Biochemist: Which surface of the target does the binder cover? The target is a bacterial Death-on-curing family protein, and the design is a 64-residue minibinder.

Target sequence: MSEIVWLTSDLVQAIHAQQLKLFGGPPGLRDEGALESALGRPINRAGSGEPDLAVLTAAYAFGIAKNHPFVDGNKRAALLAFVTFLGLNEIDFFVAEAEAVLMIRGLAADQIDESGFTRWIRDNWPKT

Starting binder sequence: MTDEEIFRYLAERIKSERRYERLARAFFRLILASDDAPEATEARRRELARKAEAFIELRRRLHR

Structural biologist: It covers a largely helical surface where the target's L11, I15, L22, F23, L79, L80, V83 and L88 offer hydrophobic packing, alongside polar Q18 and charged R76, E90, D92, E97 and R105. The binder's first two helices make most of the contacts, with additions from its loops and third helix. Every structure and binding effect we discuss is computed, and none is measured.

Biochemist: With the starting design as the baseline, what does D to R at position 3 do?

Structural biologist: It brings a large predicted loss. D3, in the binder's first helix, rests against the target's Q18, whereas the mutant cannot be placed reliably on the target. Reversing the charge or lengthening the side chain this much may be responsible, but there are no dependable new contacts to judge from.

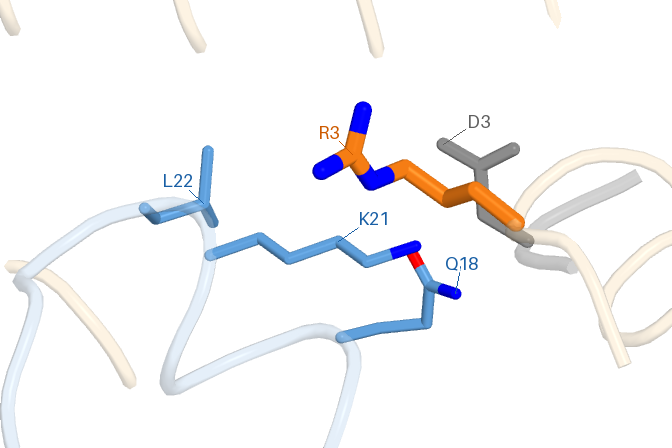
D to R at position 3, with the old side chain gray, the new one orange, and target residues Q18, K21 and L22 blue. Here and below, any dashes link polar atoms that lie close in one sampled model; some don't hold up in repeat predictions, and the text doesn't count them.

Biochemist: And L to Y at position 48?

Structural biologist: That edit is computed to be neutral. L48, in the third helix, touches the target's L22. Tyrosine keeps that contact and hydrogen-bonds to the L22 backbone, while binder F28 meets target Q18 and binder K51 meets target L22. These additions bring no evident advantage, so leucine stays.

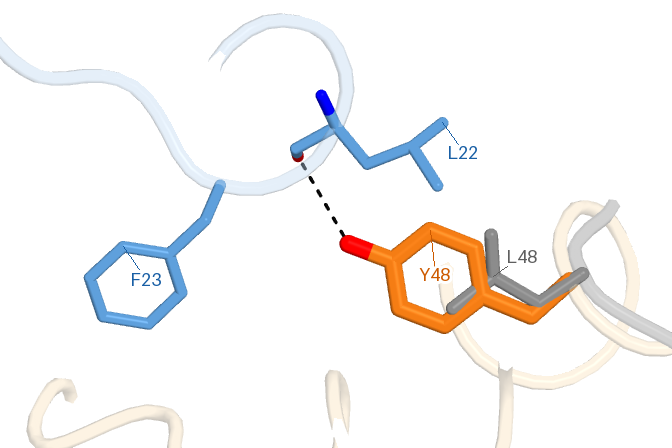
L to Y at position 48, beside target residues L22 and F23.

Biochemist: What about L to K at position 30?

Structural biologist: The mutant underperforms badly in silico. L30, in the second helix, nestles against the target's L79, L80, V83 and E97. With lysine, no trustworthy binding arrangement emerges. Putting a charge among mostly hydrophobic neighbors probably costs more than nearby E97 can repay.

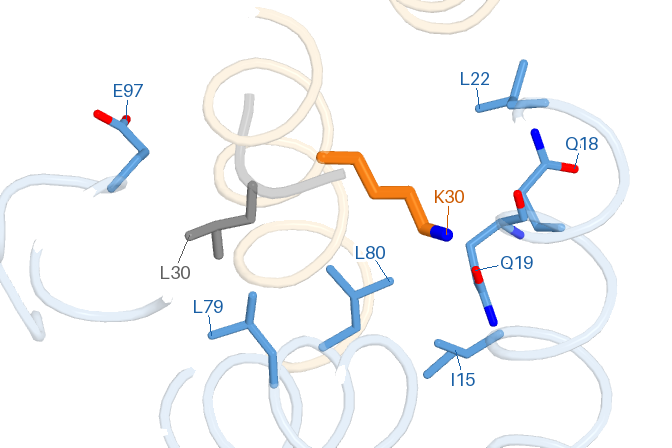
L to K at position 30, laid onto the earlier design's pose, with target residues I15, Q18, Q19, L22, L79, L80 and E97.

Biochemist: How does D to E at position 3 fare?

Structural biologist: It is computed to be favorable, and E3 joins the baseline. Aspartate only leans on the target's Q18, while glutamate also hydrogen-bonds to it. The extra methylene plausibly improves reach while preserving the negative charge that arginine reverses.

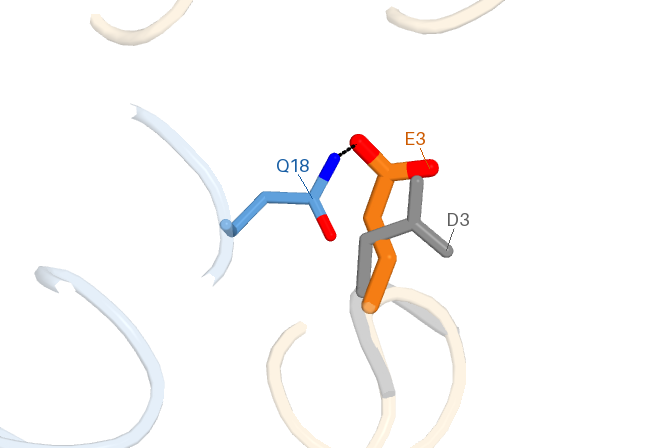
D to E at position 3, beside target residue Q18.

Biochemist: What happens with F to V at position 27?

Structural biologist: Predicted binding is about the same, so phenylalanine stays. F27, in the second helix, lies against the target's I15 and L80, while valine only grazes L80. Elsewhere, target D92 gains a contact with binder R22 and loses its salt bridge to binder R19. The aromatic ring appears dispensable.

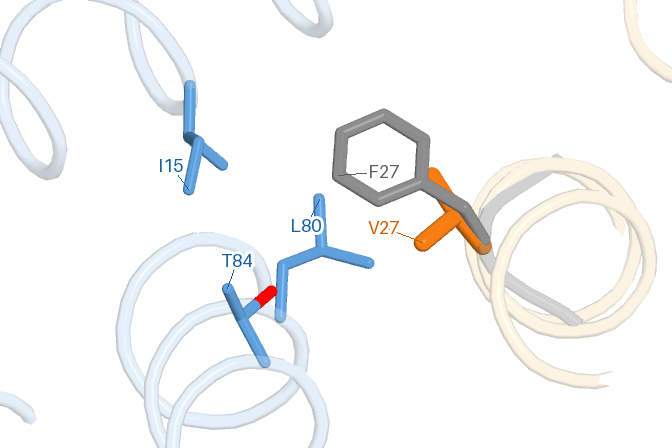
F to V at position 27, with target residues I15, L80 and T84.

Biochemist: And M to V at position 1?

Structural biologist: This is a predicted loss. The binder's terminal methionine reaches the target's L11 and A14. Valine keeps A14 and makes a backbone hydrogen bond to target Q18, but gives up L11. Binder R29 also gains a salt bridge to target E97. The lost hydrophobic contact seems to outweigh these additions.

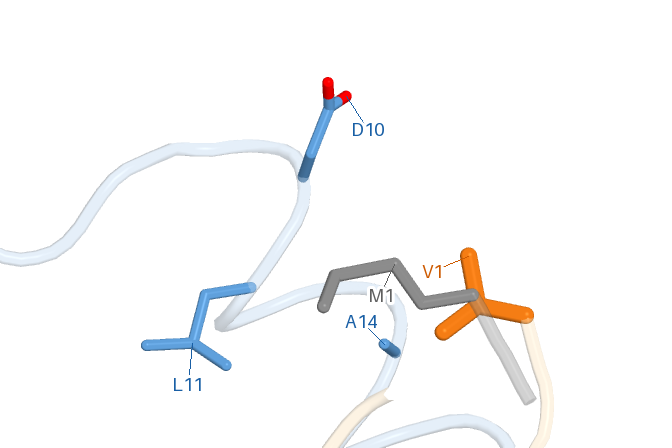
M to V at position 1, with target residues D10, L11 and A14.

Biochemist: What about M to I at position 1?

Structural biologist: It also underperforms in silico, so methionine stays. Isoleucine likewise touches target A14 and misses L11, although binder R19, R29 and S34 gain interactions with target D92, E97 and R76, respectively. Both branched replacements suggest that methionine's long, flexible reach matters here.

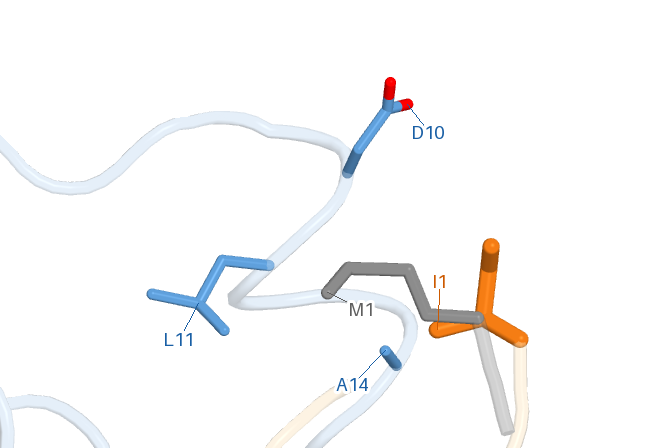
M to I at position 1, with target residues D10, L11 and A14.

Biochemist: What does T to S at position 41 do?

Structural biologist: The mutant matches the baseline in silico and is not kept. Neither side chain at this third-helix position touches the target consistently. Binder M1 gains a backbone hydrogen bond to target Q18, and binder R29 a salt bridge to target E97, without apparent benefit.

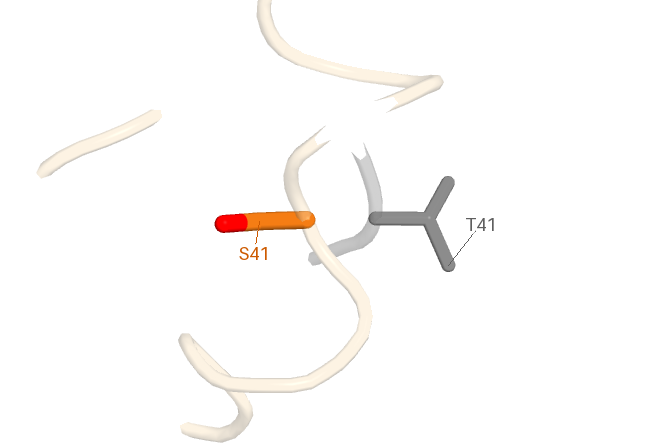
T to S at position 41, with no target residue close enough to be drawn.

Biochemist: And D to N at position 35?

Structural biologist: That gives a predicted gain and is carried forward. Both residues sit against the target's F23 from the loop after the second helix. Binder L48 now reaches F23 too, and binder K51 meets target L22, while binder S34 loses a hydrogen bond to target R76. A neutral amide may suit the aromatic neighbor better than a carboxylate, though the added packing could also contribute.

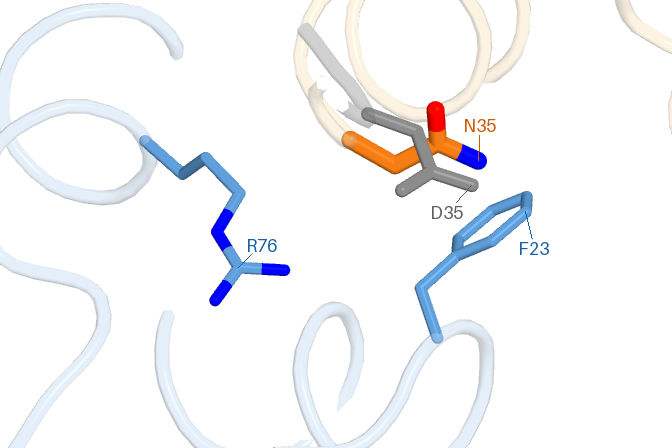
D to N at position 35, beside target residues F23 and R76.

Biochemist: How does F to M at position 27 fare?

Structural biologist: It is computed to make little difference, and the baseline stands. Methionine retains the contact with target I15 but drops the one with L80, while binder E3 regains a hydrogen bond to target Q18 that comes and goes between models. As with valine, another hydrophobic side chain seems adequate.

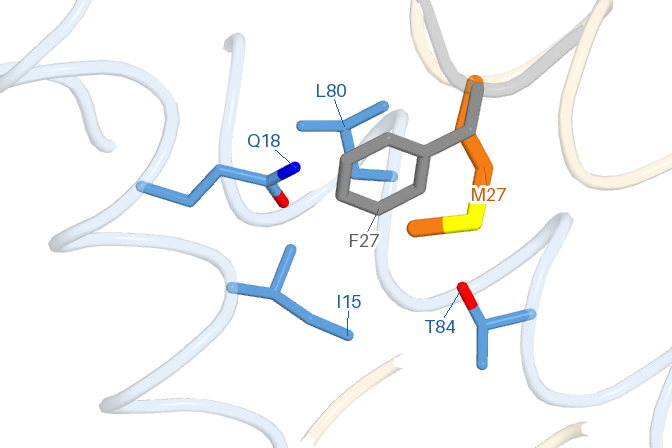
F to M at position 27, with target residues I15, Q18, L80 and T84.

Biochemist: And F to N at position 27?

Structural biologist: The edit is computed to be strongly unfavorable. Where phenylalanine covers the target's I15 and L80, asparagine leaves the binder's placement uncertain. Since small valine is tolerated, polarity is a likelier cause than lost bulk: these hydrophobic side chains offer an amide no hydrogen-bond partner.

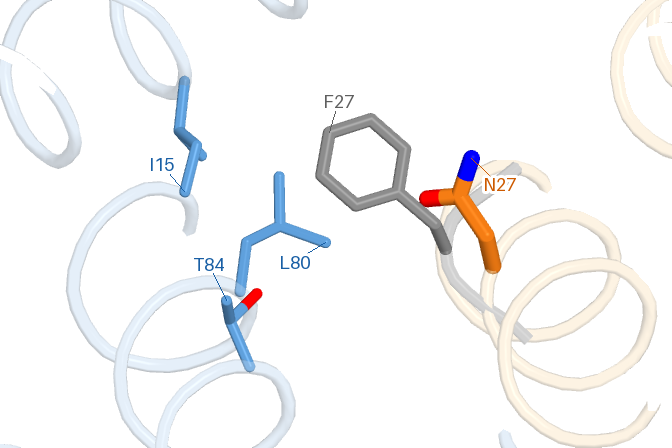
F to N at position 27, laid onto the earlier design's pose, with target residues I15, L80 and T84.

Biochemist: What about R to A at position 8?

Structural biologist: There is no appreciable predicted change, and arginine stays. Neither residue engages the target steadily from this spot on the first helix. Binder K51 loses its contact with target L22, apparently at little cost.

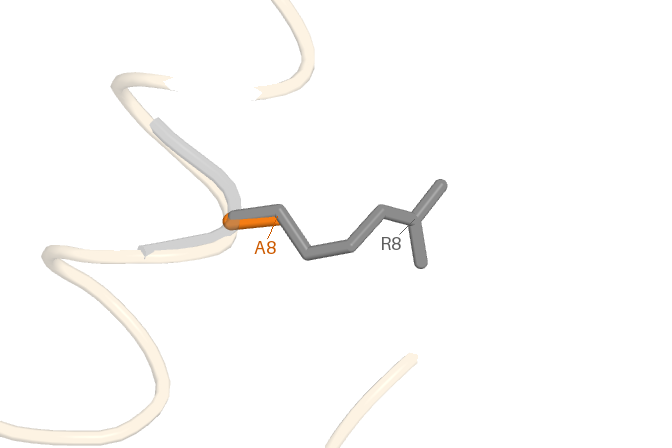
R to A at position 8, with no target residue near enough to show.

Biochemist: What happens with F to R at position 28?

Structural biologist: A large predicted loss follows. In the baseline, F28 on the second helix contacts the target's L22, but the mutant has no reliable bound arrangement. Arginine may be a poor partner for that leucine, or may disturb the binder's own fold.

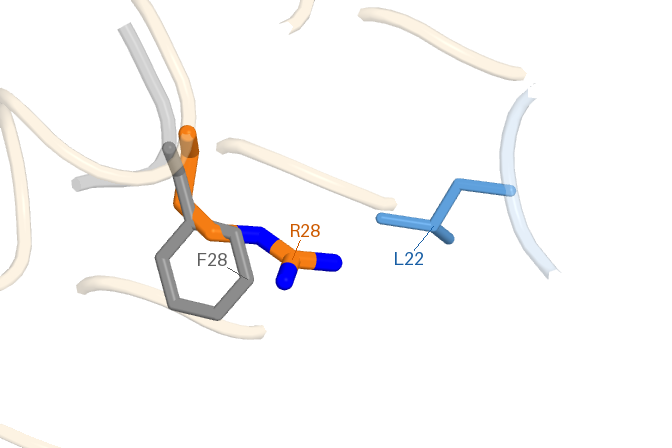
F to R at position 28, beside target residue L22.

Biochemist: And L to F at position 30?

Structural biologist: This mutant underperforms in silico. Phenylalanine keeps leucine's current contacts with target L79, V83 and E97 and adds A100, while binder K51 leaves target L22. The contacts alone do not explain the result, though the ring may fit less comfortably than leucine.

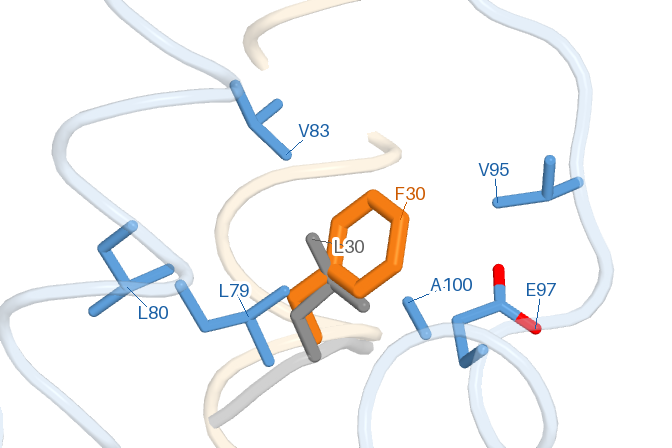
L to F at position 30, with target residues L79, L80, V83, V95, E97 and A100.

Biochemist: What does L to W at position 10 do?

Structural biologist: It is computed to be highly unfavorable. L10, on the first helix, meets the target's L88, and with tryptophan the complex cannot be modelled with confidence. Both side chains are hydrophobic, so the bulk of the indole ring is the likelier problem.

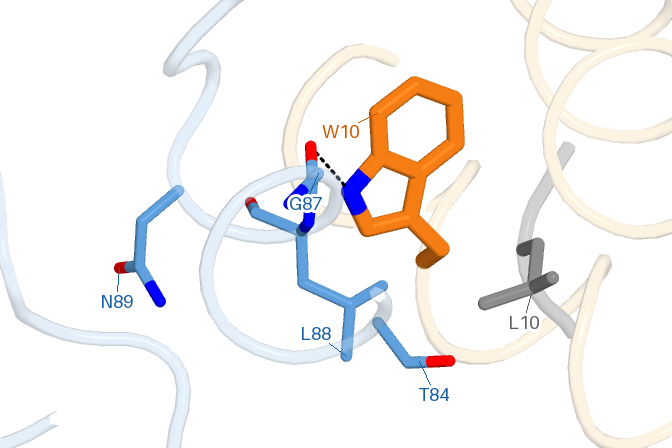
L to W at position 10, with target residues T84, G87, L88 and N89.

Biochemist: How about R to V at position 19?

Structural biologist: The mutant outperforms the baseline in silico and replaces it. R19, early in the second helix, hydrogen-bonds to the backbone of target E90 and forms a salt bridge with target D92. Valine gives up those bonds and sits against the target's G87, E90, I91 and D92. Binder K15 and S16 gain backbone hydrogen bonds to E90, while binder K51 loses target L22. A compact side chain may let the binder's neighboring loop settle against the target's loop.

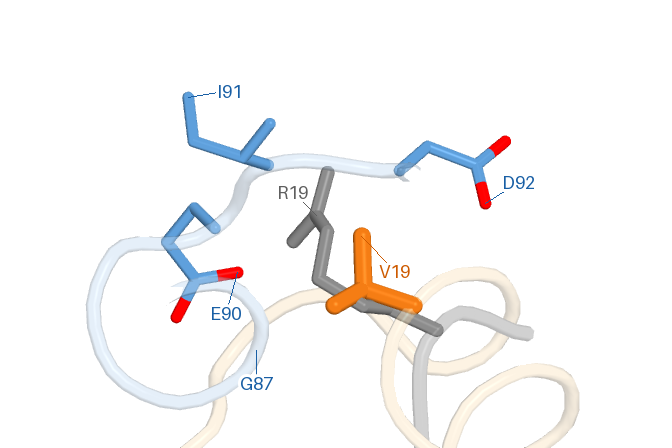
R to V at position 19, with target residues G87, E90, I91 and D92.

Biochemist: And A to Q at position 26?

Structural biologist: The predicted effect is neutral, so alanine stays. A26, on the second helix, has no persistent target contact. Glutamine reaches target F94 and hydrogen-bonds to the backbone of target V95, but binder F28 loses target L22. These changes may offset each other.

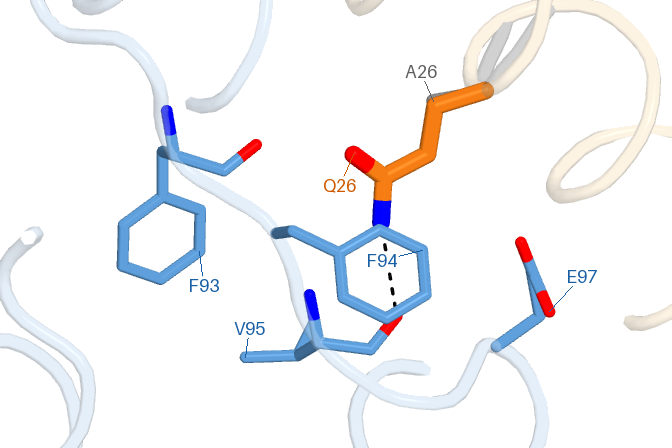
A to Q at position 26, with target residues F93, F94, V95 and E97.

Biochemist: What about L to F at position 48?

Structural biologist: It comes out level in silico and is not adopted. Leucine and phenylalanine both touch the target's L22 and F23. As with tyrosine, a ring offers no evident advantage here.

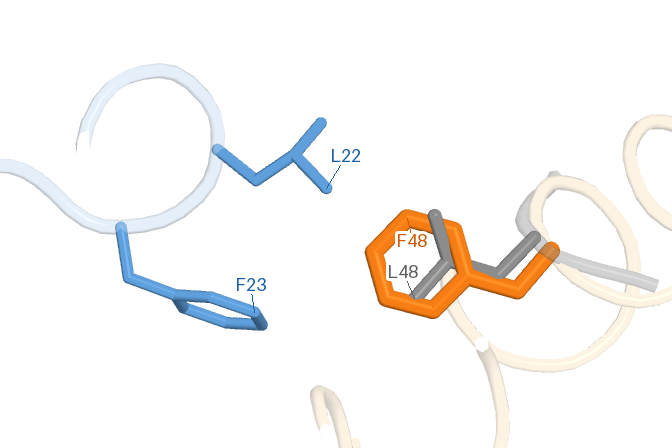
L to F at position 48, beside target residues L22 and F23.

Biochemist: How does F to M at position 27 fare on the baseline carrying V19?

Structural biologist: It is again computed to be neutral, and phenylalanine stays. This time methionine keeps contact with both I15 and L80 of the target, consistent with hydrophobic character mattering more than exact shape.

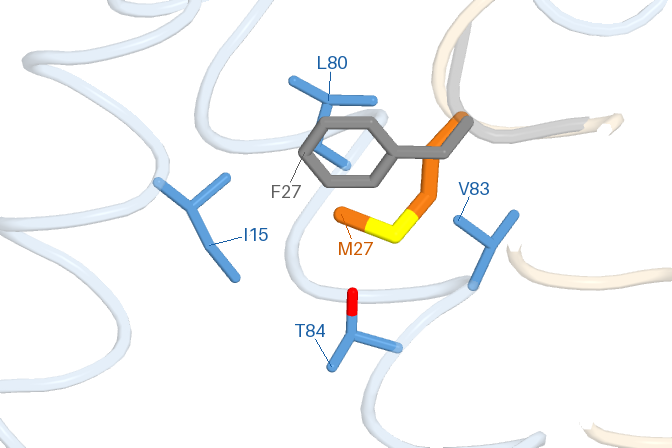
F to M at position 27, with target residues I15, L80, V83 and T84.

Biochemist: Which design is best overall?

Structural biologist: It is the one combining D to E at position 3, R to V at position 19 and D to N at position 35. It shows a large predicted gain over the start, and its interface is modelled with confidence.

Final binder sequence: MTEEEIFRYLAERIKSERVYERLARAFFRLILASNDAPEATEARRRELARKAEAFIELRRRLHR

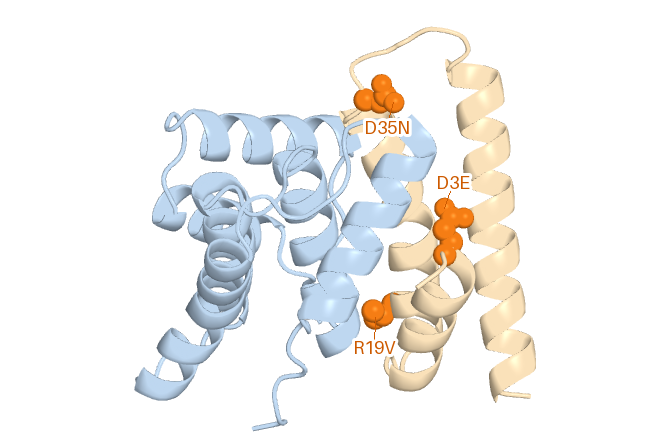
The whole final complex, with the target pale blue, the binder pale orange and the side chains that differ from the start as orange spheres.

Biochemist: So what does this target want from a binder?

Structural biologist: The predictions favor a hydrophobic center with well-fitted side chains. On the binder, that means leucine at position 10 against target L88, leucine at 30 against target L79 and V83, and phenylalanine at 28 against target L22. Position 27 accepts phenylalanine, methionine or valine, and position 48 accepts leucine, phenylalanine or tyrosine. Binder I6, L23 and I31 also contribute packing, and binder R18, R22, R29 and D36 form salt bridges, but no edit tests them.

Around that center, the predictions favor a long, flexible methionine at position 1, glutamate at 3 beside target Q18, compact valine at 19 against the target's loop from E90 to D92, and neutral asparagine at 35 beside target F23.

They argue against arginine at positions 3 and 28, lysine at 30, asparagine at 27, bulky rings at 10 and 30, and valine or isoleucine at 1. Extra contacts alone do not assure a predicted gain, so the better guide is how a side chain's size and polarity match the patch it faces.